# Substitutions in a nanobody against a chicken galactoside-binding lectin

A protein surface rich in charged side chains is a difficult place to bind, because each polar group that gets covered must give up water and find a new partner. This site on the 16 kDa beta-galactoside-binding lectin of Gallus gallus posed that problem. It mixed glutamates, an aspartate, a lysine and an arginine with loop backbone and small nonpolar patches of alanine and proline.

Target sequence: MEQGLVVTQLDVQPGECVKVKGKILSDAKGFSVNVGKDSSTLMLHFNPRFDCHGDVNTVVCNSKEDGTWGEEDRKADFPFQQGDKVEICISFDAAEVKVKVPEVEFEFPNRLGMEKIQYLAVEGDFKVKAIKFS

Starting nanobody: QWQLVESGGGLVQAGGSLRLSCTASGRVPSFIFAGWYRQTAGNEREWVAFIYGSGKIAYADSVKGRFTISRDNAKNTVYLQMNSLKPEDTAVYYCARGVESGSRGYPETYWGQGTPVTVSS

Predicted structure:
Amino acid sequence: MEQGLVVTQLDVQPGECVKVKGKILSDAKGFSVNVGKDSSTLMLHFNPRFDCHGDVNTVVCNSKEDGTWGEEDRKADFPFQQGDKVEICISFDAAEVKVKVPEVEFEFPNRLGMEKIQYLAVEGDFKVKAIKFS
Amino acid sequence: QWQLVESGGGLVQAGGSLRLSCTASGRVPSFIFAGWYRQTAGNEREWVAFIYGSGKIAYADSVKGRFTISRDNAKNTVYLQMNSLKPEDTAVYYCARGVESGSRGYPETYWGQGTPVTVSS
């Protein structure tokens, strides 16, 4: 996936929201929104896949610890369209990570027990227009 | 084997106080976090307050300044002091603990049975 926006040295606390606004490319195969400690240790890899890695219209969630991917979690809902503008809100607490998009909320366990988000990266076929912390 | 034992709920007038307790007993594993969620009828369970194994504390915005979480390590007990209670605080309060478990070392969350709290106006 093409490298997009990377933000480091964040200090996002439980209950705060990281909001990613942007546009899914019209020919998108997939993109990811990644939050955690750094590129090697991710609380959440949130990966909508239109057509990549052998998946069609599937959201895949995972964690990464010291460069090692955890077990993939495939979600039933796929509320994304190629070419659409979207707003993706990520928040977490001690037990879980939540990804909110219009009309759908995804949940994923806080596998690593992380207490803050220090890192955000958007990768692949997604053009970032704004990042907001609230 | 280990278990969570909750106590401290009940009926209280608006402006009053309650103290919830959550005691872990048995062969208690090291915890990643401990605290409370709450749930009102017809709604999702929402987090209230946590204390992490590191000692870091987090509060939901709706309870900041009114609720205080603390722990007594000798008793394996976590307390939630709830002051200045409002009718909106009416819920079933669930003690929660995140501990390391499973073959991959992923944390797993354990829940108490729930403690009803009713705040009358």

Residues are numbered sequentially along each chain, not by an antibody scheme. All structures and outcomes here came from computational prediction, with nothing measured in an assay.

At the start, the binder's Phe33, Tyr37, Trp47, Phe50 and Tyr52 gathered around target Asp93, Ala94 and Ala95, and its Glu44 formed a salt bridge with target Lys98. CDR2 reached target Gln13, Pro14 and Glu115, while CDR3 lay against target Arg111. Each candidate was compared with its parent, the best design up to that point.

## A58Y

Substituting A58Y in CDR2 left the modelled interaction about the same. Ala58 had rested on target Pro14, and the tyrosine kept that contact while adding packing and a hydrogen bond with target Gln13. However, binder Lys56 lost its hold on target Gln13 and Glu115, so gain and loss may have cancelled. The parent was retained.

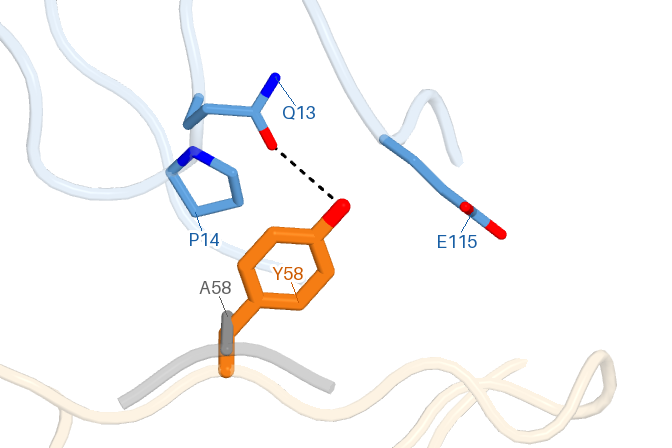
A58Y with the old side chain in gray, the new one in orange, and target Gln13, Pro14 and Glu115 in blue. In every panel, a dashed line is a polar contact in that particular model; some don't hold up in repeat predictions, and the text doesn't count them.

## I32A and P107V

With I32A in CDR1 and P107V in CDR3, the modelled interaction became much weaker. Ile32 had only grazed target Gly113, whereas Pro107 had leaned on target Arg111. The candidate could not be placed reliably, so its contacts offered no explanation, and it was dropped.

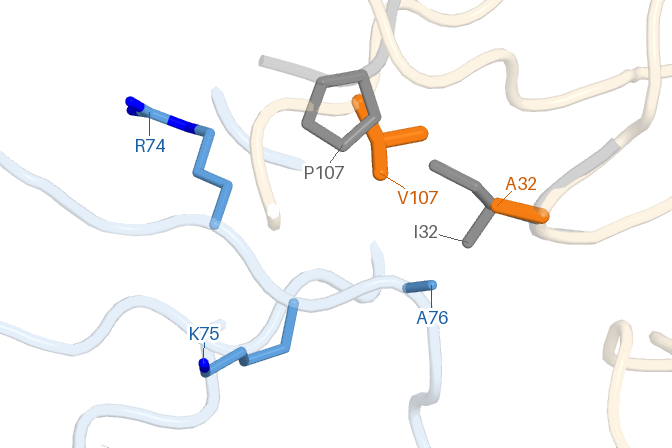
I32A and P107V with target Arg74, Lys75 and Ala76, the parent overlaid on the candidate's pose.

## Y106Q

The single CDR3 substitution Y106Q greatly weakened the modelled interaction. Tyr106 had packed against target Arg111 and hydrogen-bonded to the backbone of target Glu71. Glutamine can form hydrogen bonds but lacks a broad ring to lay against arginine. That loss was a plausible cause, although the rejected candidate's pose was uncertain.

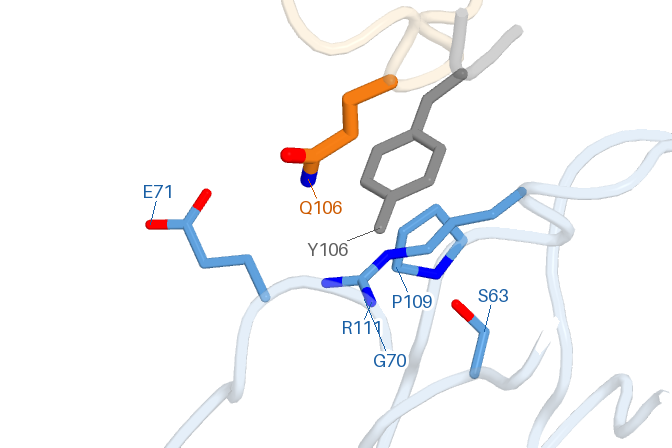
Y106Q with target Gly70, Glu71 and Arg111.

## K56R and P107V

Pairing K56R in CDR2 with P107V gave a weaker modelled interaction, and the parent stayed. Lys56 had hydrogen-bonded to target Gln13 and the backbone of target Glu115. Arginine preserved its charge, while valine removed the proline ring that had met target Arg111. No dependable pose emerged to show which change mattered.

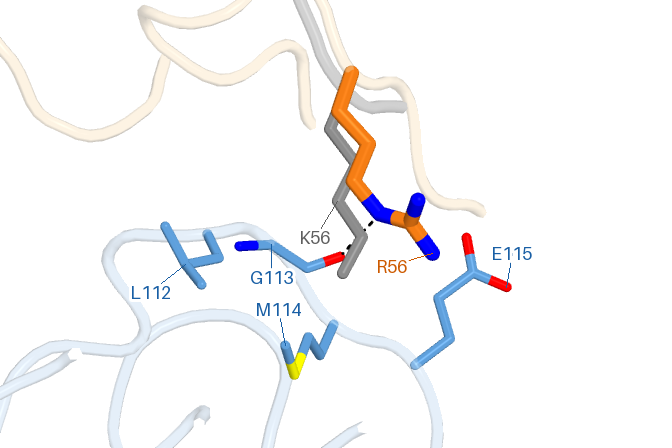
K56R with target Leu112 through Glu115, the parent superimposed on the candidate's pose.

## K56Y and P107S

The candidate carrying K56Y and P107S had a far weaker modelled interaction and was set aside. It gave up a positive charge near target Glu115 and a rigid proline against target Arg111. Either loss could have hurt, but the new arrangement was too uncertain to interpret.

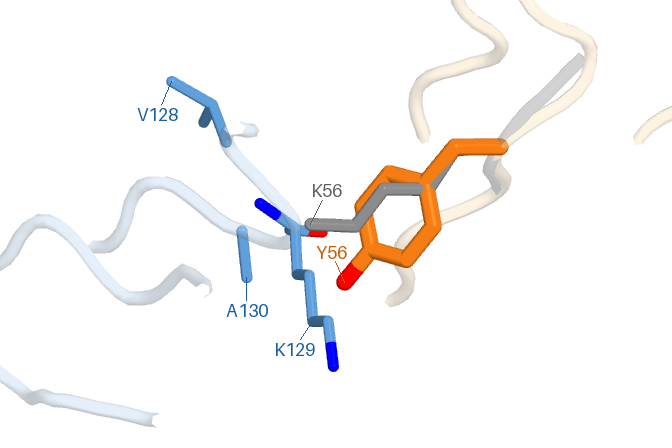
K56Y with target Val128, Lys129 and Ala130, the parent laid over the candidate's pose.

## A58Y and E100R

When A58Y was combined with E100R in CDR3, the modelled interaction grew stronger. Tyr58 again engaged target Gln13 and Pro14 as binder Lys56 lost its contacts. Glu100 had made no steady contact, and Arg100 lightly brushed target Glu65 and Arg111.

Since A58Y alone had made little difference, the gain pointed to E100R, at least alongside Tyr58. Replacing a negative charge with a positive one near target Glu65 probably helped, as charges act over a distance. This candidate became the parent.

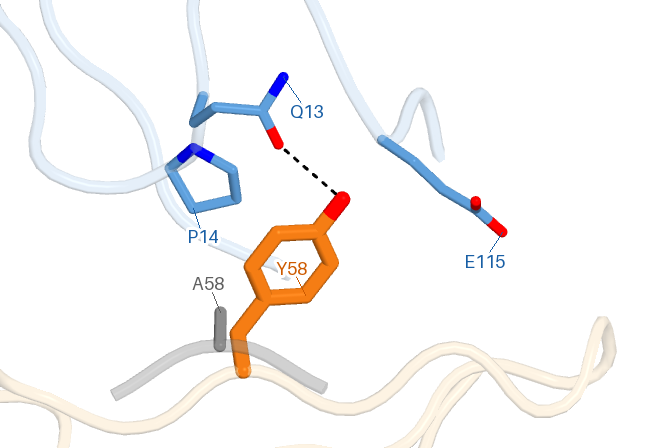
A58Y beside target Gln13, Pro14 and Glu115.

## Y52M and P107Q

Introducing Y52M in CDR2 with P107Q made the modelled interaction much weaker. Tyr52 had covered target Ala94 and Glu115, and Pro107 had met target Arg111. Exchanging two rings for flexible chains may have loosened both regions, but there was no trustworthy pose to confirm this. Neither substitution was kept.

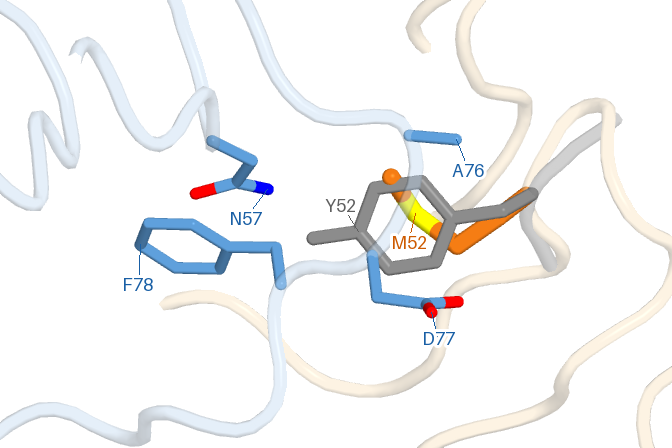
Y52M with target Asn57, Ala76, Asp77 and Phe78, the parent overlaid on the candidate's pose.

## F50M and Y58N

Two CDR2 substitutions, F50M and Y58N, sharply weakened the modelled interaction. Phe50 had sat against target Pro14, Asp93 and Ala94, and Tyr58 against target Gln13 and Pro14. Removing both aromatic rings may have stripped too much packing from one patch. The new contacts could not be assigned, and the parent stood.

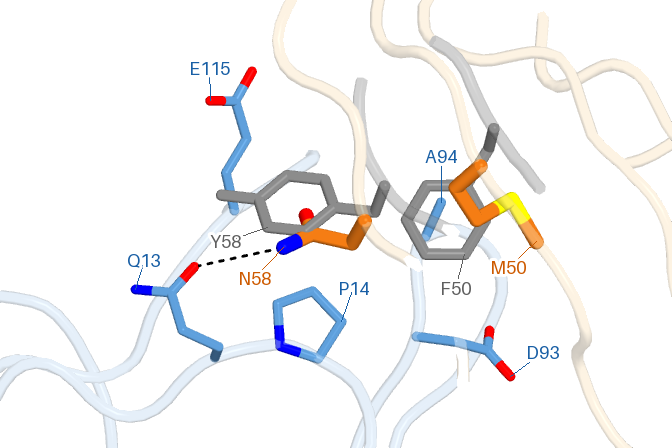
F50M and Y58N with target Gln13, Pro14, Asp93, Ala94 and Glu115.

## Y106R and P107T

The adjacent substitutions Y106R and P107T strengthened the modelled interaction. Arg106 still lay against target Arg111, but it brought like charges together and lost the tyrosine's contacts with target Gly70 and Glu71. Where Pro107 had simply packed, Thr107 hydrogen-bonded to the backbone of target Arg111, in part through its own backbone.

Threonine offers an amide hydrogen and a hydroxyl, both absent from proline, so these bonds may have outweighed any cost next door. Elsewhere, binder Tyr37 and Trp111 gained contact with target Ala95, while binder Trp47 left target Pro14. Both substitutions passed into the new parent.

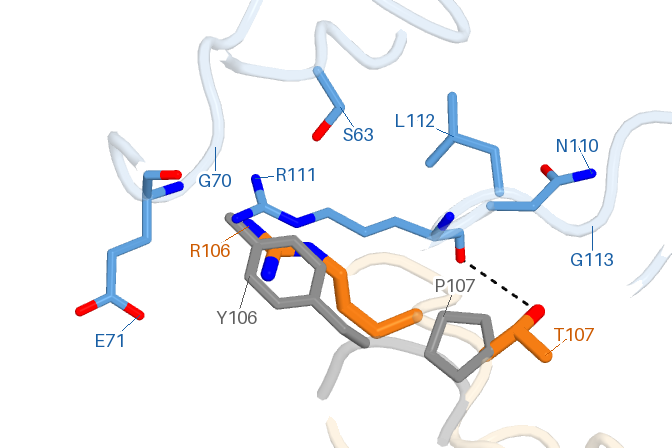
Y106R and P107T with target Gly70, Glu71 and Asn110 through Gly113.

## Y52M and T107F

A weaker modelled interaction followed from Y52M and T107F. Met52 still touched target Glu115 but lost the tyrosine's packing against target Ala94 and its hydrogen bond to the backbone of target Met114. Phe107 rested on target Arg111 and Gly113 without the threonine's backbone bonds. Binder Tyr58 also switched its hydrogen bond from target Gln13 to Glu115. The new contacts apparently did not repay the losses, and the candidate was discarded.

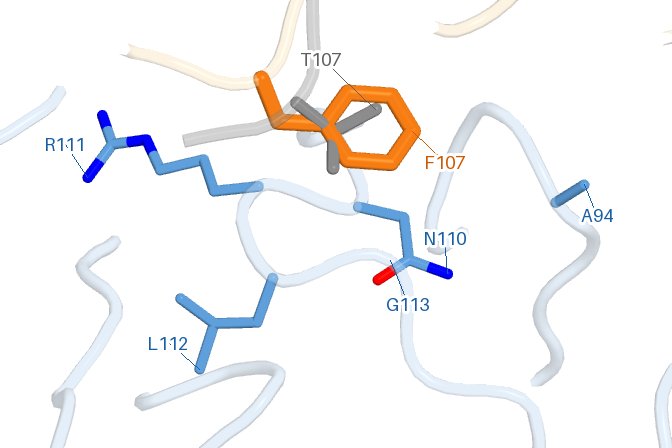
T107F with target Ala94 and Asn110 through Gly113.

## F33M and R104S

After F33M in CDR1 and R104S in CDR3, the modelled interaction was far weaker. Phe33 had covered target Ala94 and Ala95, a nonpolar patch suited to a flat ring, and Arg104 had hydrogen-bonded to target Thr68. With two changes and an unresolved pose, neither could be singled out. The parent remained.

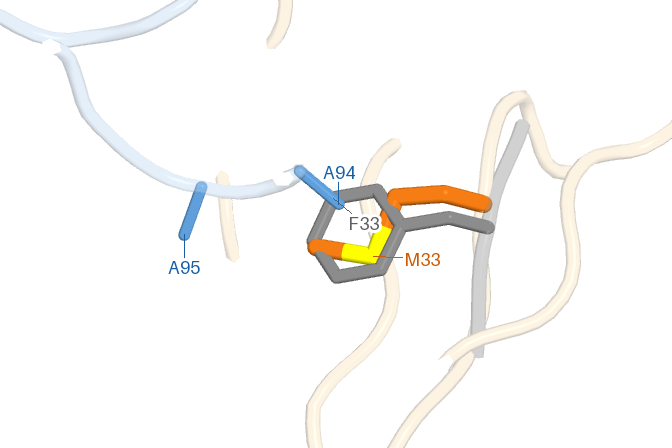
F33M with target Ala94 and Ala95.

## K56R

On its own, K56R left the modelled interaction essentially unchanged and was not adopted. In this parent Lys56 only skimmed target Gln13 and Glu115. Arg56 hydrogen-bonded to that glutamine but approached the like charge of target Lys116, and binder Glu44 lost its salt bridge to target Lys98. The even result suggested that valine had been the liability in the earlier K56R and P107V pair, though the parents differed.

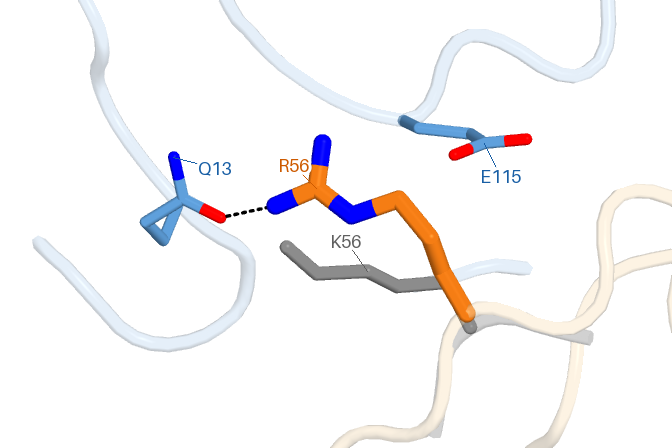
K56R with target Gln13 and Glu115.

## R106Y

Restoring tyrosine through R106Y made the modelled interaction stronger. Tyr106 packed against target Arg111 without the arginine's charge repulsion and regained the hydrogen bond to the backbone of target Glu71. Binder Arg100 now formed a salt bridge with target Glu65 and a hydrogen bond to the backbone of target Leu112, while binder Arg104 settled against target Glu71.

This candidate became the parent. It differed from the earlier A58Y and E100R parent only by P107T, which isolated the threonine as a favorable change.

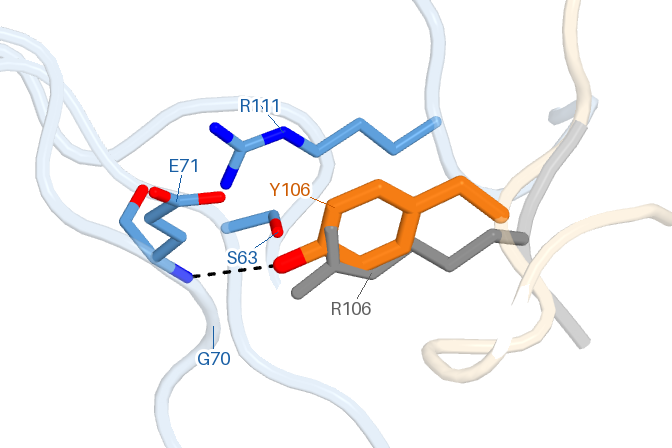
R106Y with target Ser63, Gly70, Glu71 and Arg111.

## F50V and R104H

With F50V and R104H, the modelled interaction held roughly steady. Phe50 had contacted target Pro14, Asp93 and Ala94, whereas the smaller valine scarcely reached that alanine. His104 kept the arginine's packing against target Glu71 and added a hydrogen bond to it. This bond and new packing elsewhere may have offset the missing ring. The parent was kept.

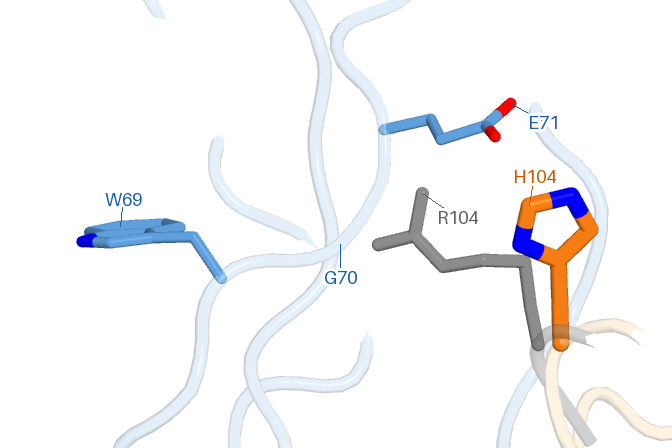
R104H with target Trp69, Gly70 and Glu71.

## What the predictions favored

The best design carried A58Y, E100R and P107T. Its modelled interaction was far stronger than that of the start, and its interface was predicted with confidence.

Final nanobody: QWQLVESGGGLVQAGGSLRLSCTASGRVPSFIFAGWYRQTAGNEREWVAFIYGSGKIYYADSVKGRFTISRDNAKNTVYLQMNSLKPEDTAVYYCARGVRSGSRGYTETYWGQGTPVTVSS

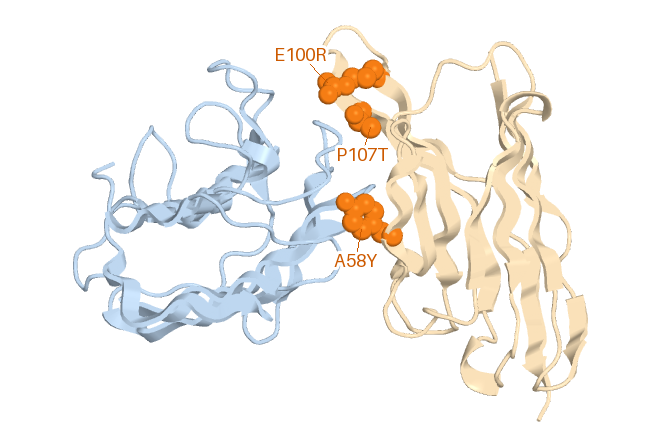
The whole final complex, with the target in pale blue, the binder in pale orange and side chains that differ from the start as orange spheres.

The clearest preferences lay in CDR3. The predictions favored arginine at binder position 100 to meet target Glu65, tyrosine at 106 to span target Arg111 and the Glu71 backbone, and threonine at 107 to bond with the backbone of target Arg111. Candidates with valine, serine, glutamine or phenylalanine at 107 all fared worse, although each carried a second substitution.

The binder's aromatic Phe33, Tyr37, Trp47, Phe50 and Tyr52 carried the other main patch, around target Asp93 to Ala95. Methionine at 33, 50 or 52 appeared only in unfavorable pairs, yet valine at 50 was tolerated alongside His104. Binder positions 56 and 58 allowed some choice, with lysine or arginine at the first and alanine or tyrosine at the second.

Overall, the predictions favored keeping aromatic cover over the target's alanines and giving its acidic groups and exposed backbone complementary partners. They argued against trading the ring at binder position 106 for a flexible side chain, whether neutral glutamine or an arginine that set its charge against target Arg111.